# Designing a minibinder for FliW

The target is the flagellar assembly factor FliW from Deefgea.

Target sequence: MQVFQSRFGQIEVDPDTIIHFPLGIPGFEDCKNYKLLHEESQDPQVLWLQSLDDSAAMFTLIEAERLGLNYMLTLSDEECDLIELKNAEDAKLFLILSRPDGSQISANTRAPLVINLQSRKGLQKLDVKADIVFRNT

Starting binder: GEEDIEEEELRFRQGDREVVTITRRNKKTNRYSATARLAGSDDVLEIDFDPEKDREKVKEFARRVKEKFGVFFPPFLILPPEYFKIKPFD

In silico complex, binder last:
């Protein structure tokens, strides 16, 4: 266990559970190491992706499937290699929530995070179109 | 009185639908009351809760909102973040 500072105070992190973003997240490219946190619940609705490189950097996430959106994404071979994705079922999609005007909360449906839970590596896929299905076979 | 009440409206857009919440906090008692509805609808779900004691009631409310309106309802729309307990996702 290793101790880090977070937006929720001090947290203990098992190094084997750290999620690595090889390219960072756009706008936060220097933050490559993250811990995923969730609310205490048997069925957590909200997660947080806490940077371990900058304690002030944290993203509020929801799983894309919880919005009931019919998301179909295909990663390129390069994207799959980047996050070591071998089986499609190992990838989970998360959406970053933001408050662009203080009273409205918005999910970034055009740029989901793709996290491989087996390799513990992720990326943000930009410019996703809701009506386009990409297959990489 | 009304000077003891804090009120906040939040909107959460989900595709072509939007959930609107209005949350009222009594500053003296720290009791909360909140409503949730779809934008453009008269159908409203209501809850009264103590944010320290009624966390399970808030979670049940989120399930009721999903069942009635078919939308995802993150609890932070009505429950301040300082009342969440946080767990590592392993």
């Amino acid at each position: 266990m290793q101790v880090f500072q977070s937006r929720f105070g001090q947290i203990e992190v098992d190094p084997d559970t750290i999620i690595h973003f090889p390219l960072g997240i756009p706008g936060f490219e220097d933050c490559k190491n993250y811990k995923l946190l969730h609310e205490e619940s048997q069925d957590p609705q909200v997660l947080w992706l806490q940077s371990l490189d900058d304690s002030a950097a944290m993203f509020t996430l929801i799983e894309a499937e919880r919005l009931g959106l019919n998301y179909m994404l295909t990663l390129s071979d390069e994207e799959c290699d980047l996050i070591e994705l071998k089986n499609a079922e190992d990838a989970k999609l998360f959406l970053i929530l933001s408050r662009p005007d203080g009273s409205q909360i918005s999910a970034n449906t055009r740029a989901p995070l793709v996290i491989n839970l087996q390799s513990r590596k992720g990326l943000q896929k930009l410019d996703v179109k809701a009506d386009i299905v990409f297959r990489n076979t | 009185g009304e000077e003891d009440i804090e009120e906040e409206e939040l909107r959460f857009r989900q595709g072509d639908r939007e959930v609107v919440t209005i949350t009222r906090r009594n500053k003296k008692t720290n009791r909360y009351s909140a409503t949730a509805r779809l934008a453009g609808s008269d159908d409203v779900l209501e809850i009264d809760f103590d944010p320290e004691k009624d966390r399970e009631k808030v979670k049940e409310f989120a399930r009721r909102v999903k069942e009635k309106f078919g939308v995802f309802f993150p609890p932070f729309l009505i429950l301040p973040p300082e009342y969440f307990k946080i767990k590592p996702f392993d």

All structures and binding effects here come from prediction rather than laboratory experiments.

## The binder's first strand, long loop and tail

Claim: L10P+K85V+P88Y binds better than the starting design, our first baseline. Agree or disagree?

Disagree; predicted binding is far worse, with no reliable pose. In the baseline, binder L10 rests on target S103, K85 pairs its backbone with target E40, and P88 only grazes the target. Proline may disrupt the first strand, but the three swaps cannot be judged separately.

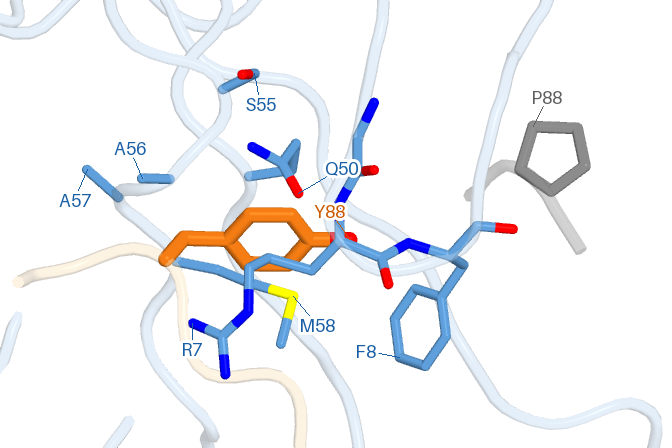
P88Y laid onto the earlier pose near target R7, F8 and M58, with the old side chain gray, the new one orange and target residues blue. Only one of the repeated predictions is pictured each time, with dashes for its possible hydrogen bonds; only those that persist from model to model count as bonds in the text.

Is P74L+L77I+I86F worse at binding than the baseline?

Yes, it is predicted to be much worse, and no dependable complex emerges. The binder's loop residues P74 and L77 hardly reach the target, whereas I86 nestles against target F8, L37 and W48. A phenyl ring might crowd that site, though either loop swap could also be responsible.

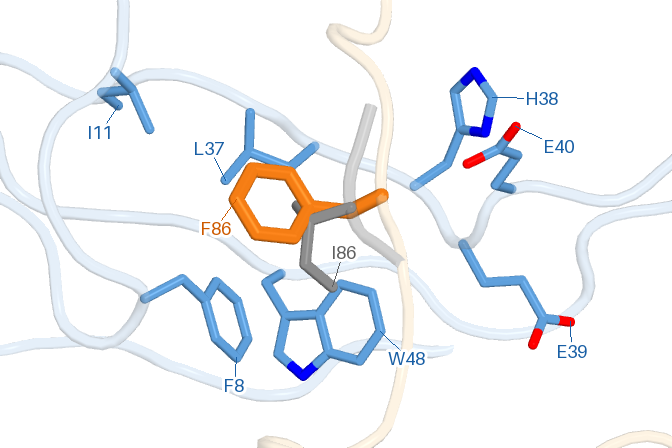
I86F with target F8, L37 and W48.

Is it correct to say that F76R outperforms the baseline?

Incorrect; it underperforms in the prediction, and its placement is uncertain. F76, in the binder's long loop, lies against target V46, L97 and I105. These hydrocarbon side chains probably offer little to offset the cost of burying arginine's charge.

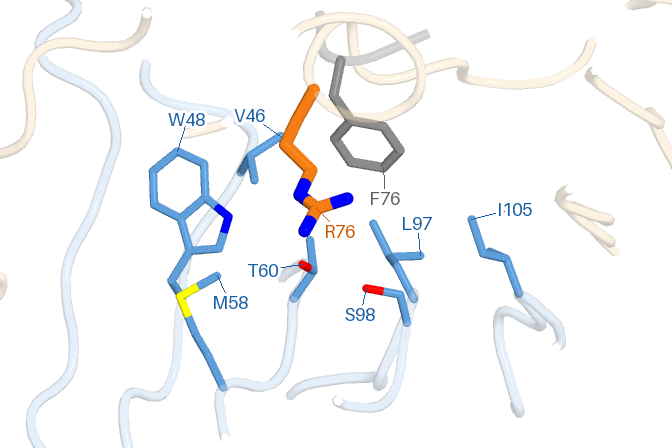
F76R with target V46, L97 and I105.

If D90N were adopted, would it be worth keeping?

Yes, predicted binding improves, and this design becomes the baseline. The binder's last residue still touches target T17 and makes a backbone hydrogen bond to target R120, while its salt bridge with target K35 becomes a hydrogen bond. A neutral amide appears sufficient here, although the contacts do not explain why it does better.

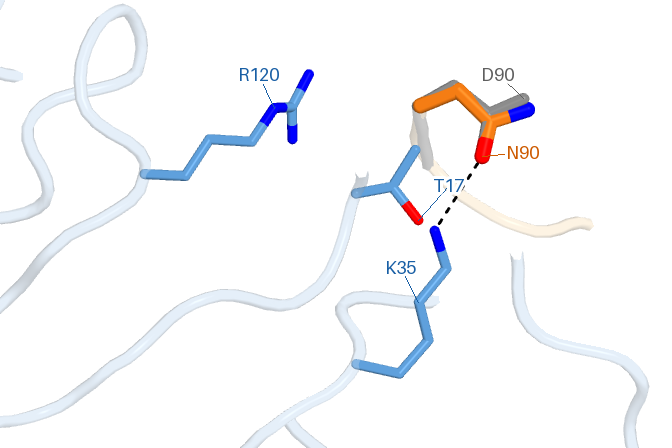
D90N with target T17, K35 and R120.

## The paired strands and their neighbours

What's the binding outcome of R11Q?

A predicted reduction. Position 11, in the binder's first strand, keeps its backbone hydrogen bonds with target S103 and I105, and glutamine adds contact with target Q104. Elsewhere, binder L10 leaves target R99, and hydrogen bonds from binder E18 to target Q104 and binder K59 to target E40 disappear. The cost seems to fall on other parts of the interface.

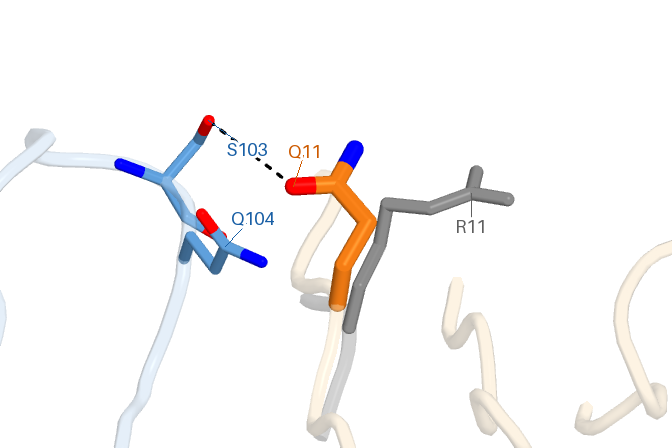
R11Q with target S103 and Q104.

I'm deciding whether to order R11D+R13Q+F89K. Does it bind better or worse than the baseline?

Far worse by prediction, with no credible docking. In the baseline, binder R11 pairs with the target's backbone, R13 makes only glancing contact, and F89 in the tail lies against target L36, H38 and L117. Putting lysine on that largely hydrophobic surface could be costly, but so could losing the two arginines.

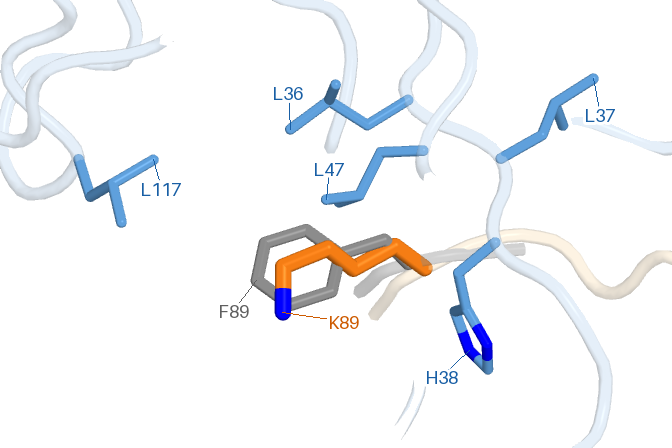
F89K with target L36, H38 and L117.

Claim: R11I is a better binder than the baseline. Agree or disagree?

Disagree; it is expected to bind worse. Like glutamine, isoleucine preserves the backbone pairing and touches target Q104, yet binder L10 again loses target R99 and binder K59 loses target E40. Since polar and hydrophobic replacements both fall short, arginine's length or charge may help in a way its direct contacts do not reveal.

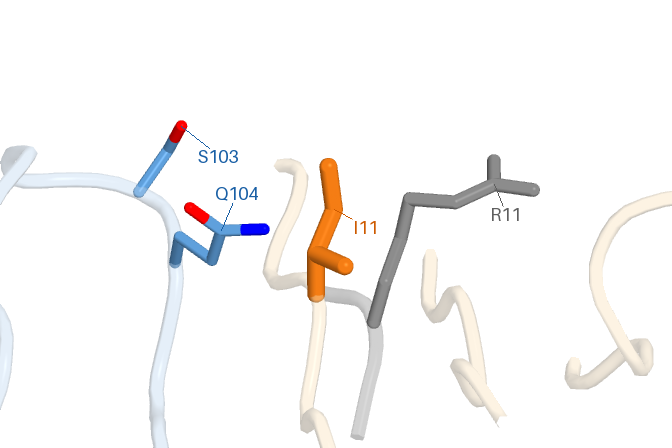
R11I with target S103 and Q104.

Is E18G worse at binding than the baseline?

Yes, much worse in the model, which finds no trustworthy pose. E18, on the binder's second strand, hydrogen-bonds to target Q104. Glycine has no side chain to make that bond and tends to destabilize strands, so the damage may reach both the contact and the fold.

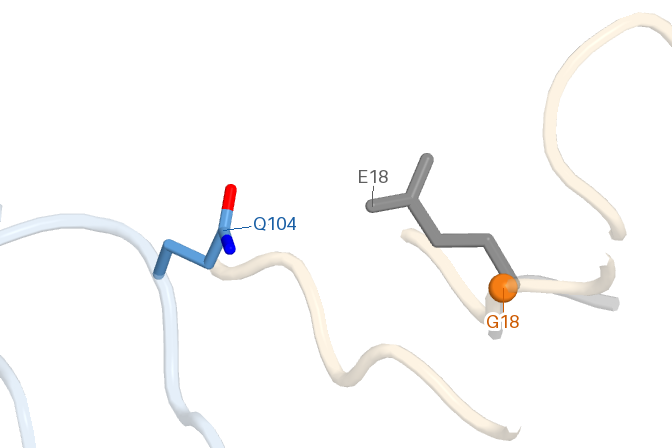
E18G with target Q104.

Is it correct to say that L10E+I86L+F89D outperforms the baseline?

Incorrect; predicted binding falls sharply and the pose is unresolved. Binder L10 had touched target R99 and S103, I86 the hydrophobic cluster around target W48, and F89 the surface around target L36. Two of these nonpolar side chains become acids and the third changes shape. Lost hydrophobic packing is a plausible cause, though no single swap can be blamed.

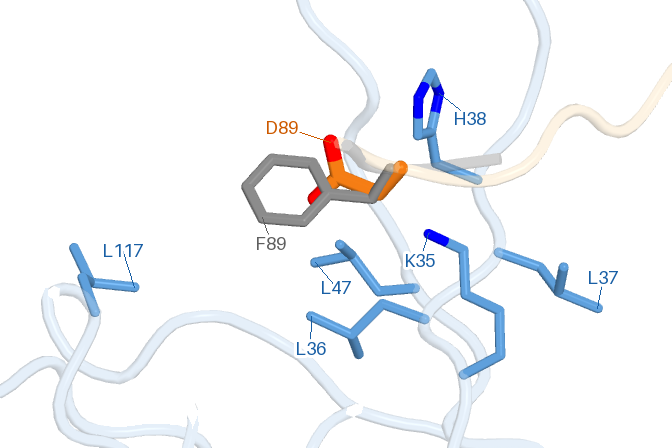
F89D with target K35, L36, H38 and L117.

If F12L were adopted, would it be worth keeping?

No, predicted binding declines steeply, leaving no convincing complex. F12 projects from the binder's first strand onto target I105. Leucine is also hydrophobic, which suggests that the size or flat shape of the ring matters, either against the target or within the binder.

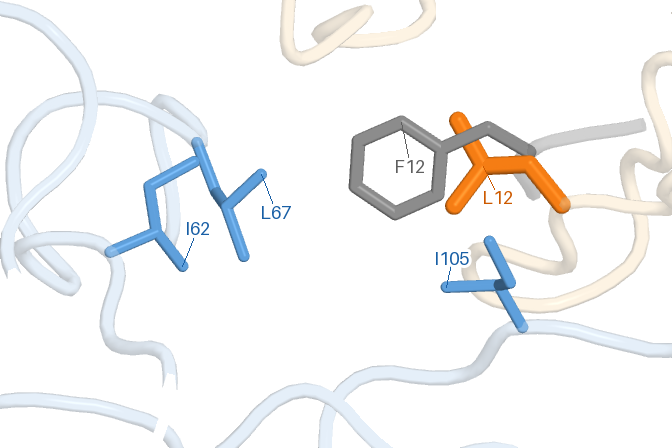
F12L with target I62, L67 and I105.

What's the binding outcome of L10E alone?

A reduction, as modelled. Glutamate replaces leucine's contacts with target R99 and S103 with a salt bridge to R99, but binder E8 loses its own bridge to that arginine. Binder R11 gains contact with target Q104 while losing its backbone bond to S103, and the bond from binder K59 to target E40 also goes. The new acid seems merely to take over E8's partner, at the expense of strand pairing.

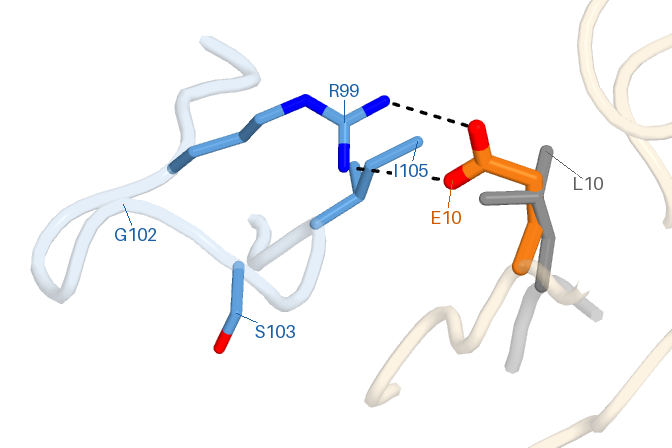
L10E with target R99 and S103.

## The loops and the ends of the chain

I'm deciding whether to order P81L+K85R+F89Y. Does it bind better or worse than the baseline?

Better, according to the prediction, and all three swaps enter the baseline. Binder P81 had no steady target contact, whereas L81 reaches target F8 and W48. R85 holds target E40 as lysine did. Y89 retains phenylalanine's backbone bonds and packing, and adds target L37 and L47. Fuller coverage of hydrophobic surface may explain the gain, but the credit belongs to the set.

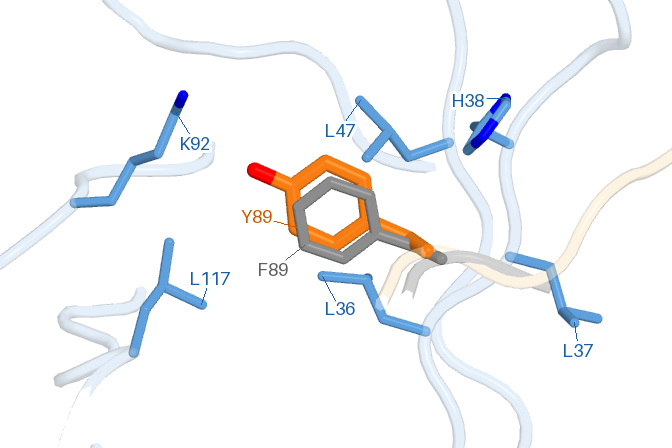
F89Y with target L36, L37, H38, L47 and L117.

Claim: E8Y is a better binder than the baseline. Agree or disagree?

Disagree; predicted binding is weaker. E8, in the binder's first strand, forms a salt bridge with target R99, while tyrosine finds no lasting partner. Binder L81 also loses touch with target F8. A negative charge appears to suit this position better than an aromatic ring.

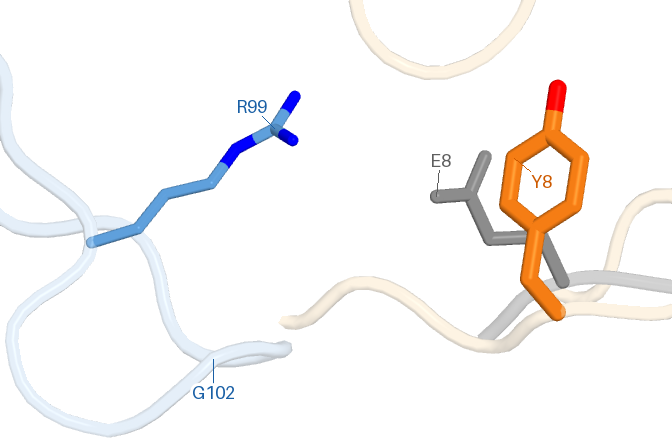
E8Y with target R99 and G102.

Is G15V worse at binding than the baseline?

No, the two are predicted to be about equivalent, so glycine stays. G15, in the loop after the binder's first strand, only brushes target F134, whereas valine meets target L67, L69 and I132. The added packing brings no clear benefit, perhaps because valine fits the turn less comfortably.

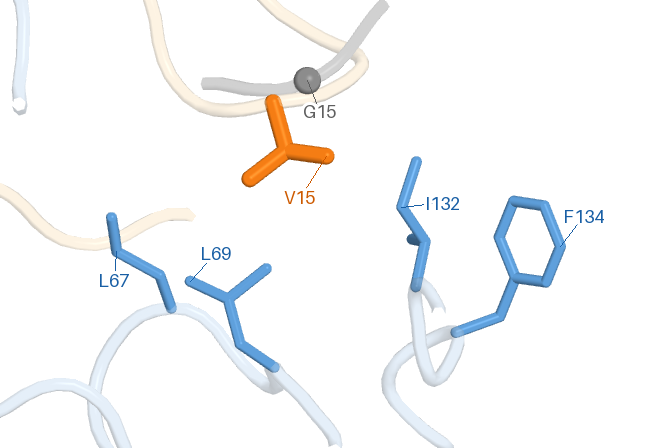
G15V with target L67, L69, I132 and F134.

Is it correct to say that N90L outperforms the baseline?

Incorrect; it is computed to underperform. The binder's backbone bond to target R120 survives, but the contact with target T17 and the hydrogen bond to target K35 are lost. Aspartate and asparagine both engage that lysine, so this position seems to need a polar side chain.

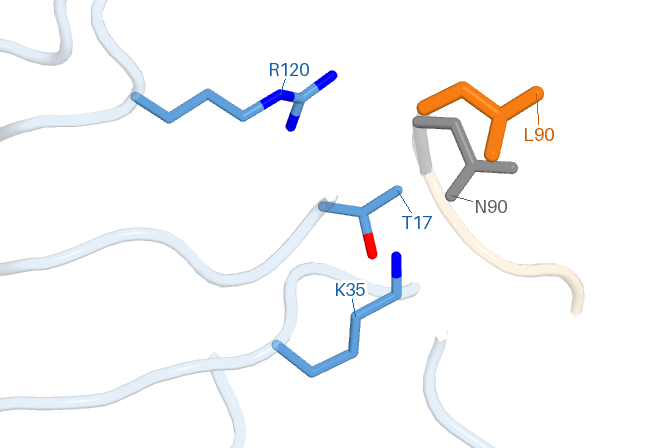
N90L with target T17, K35 and R120.

If F76V were adopted, would it be worth keeping?

Yes, predicted binding improves greatly, making this the baseline. Valine keeps the contact with target V46 but gives up phenylalanine's contacts with target L97 and I105. Meanwhile, binder L77 settles against I105 and binder K59 against target S41. A smaller side chain may let the loop seat itself better. Together with F76R, this suggests a site suited to something compact and nonpolar.

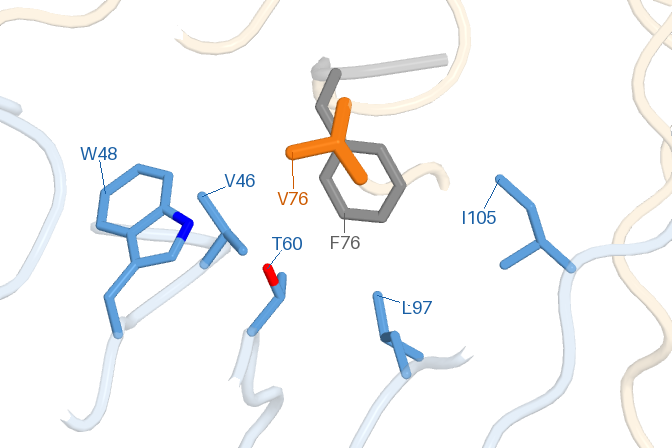
F76V with target V46, L97 and I105.

## What does FliW want from a binder?

The best design carries F76V+P81L+K85R+F89Y+D90N. It is predicted to bind far better than the start, with a confidently modelled interface.

Final binder: GEEDIEEEELRFRQGDREVVTITRRNKKTNRYSATARLAGSDDVLEIDFDPEKDREKVKEFARRVKEKFGVFFPPVLILPLEYFRIKPYN

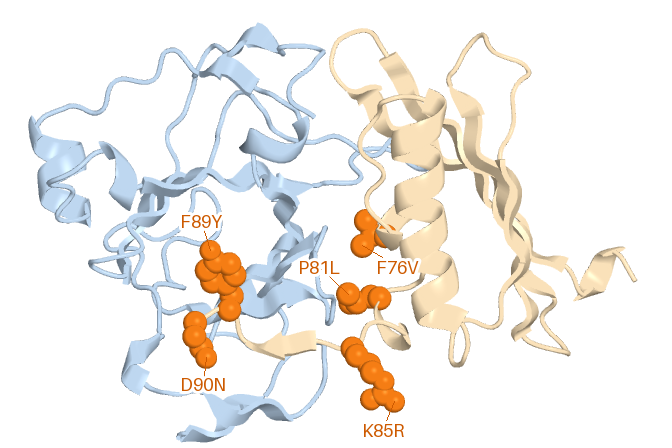
The final complex, with the target pale blue, the binder pale orange and side chains that differ from the start as orange spheres.

The predictions favor two stretches of backbone pairing: binder R11 with target S103 and I105, and binder R85, K87 and Y89 with target E40, H38 and L36. Around the first, they favor an acid at binder position 8 for target R99, leucine at 10, arginine at 11, phenylalanine at 12 against target I105, and glutamate at 18 for target Q104.

Along the binder's long loop and tail, they favor a small hydrophobic residue at 76 beside target V46, and a neutral amide at 90 for target K35. The best design also places L81, F84 and I86 against target W48, F72 near target I62 and L67, and an aromatic ring at 89 over target L36, though none of these was tested alone.

The predictions discourage arginine at binder position 76, a competing acid at 10, glycine at 18, tyrosine at 8, glutamine or isoleucine at 11, and leucine at 12 or 90. Extra contacts are not enough in themselves: G15V adds packing with no clear predicted gain, while F76V touches less of the target directly and does much better.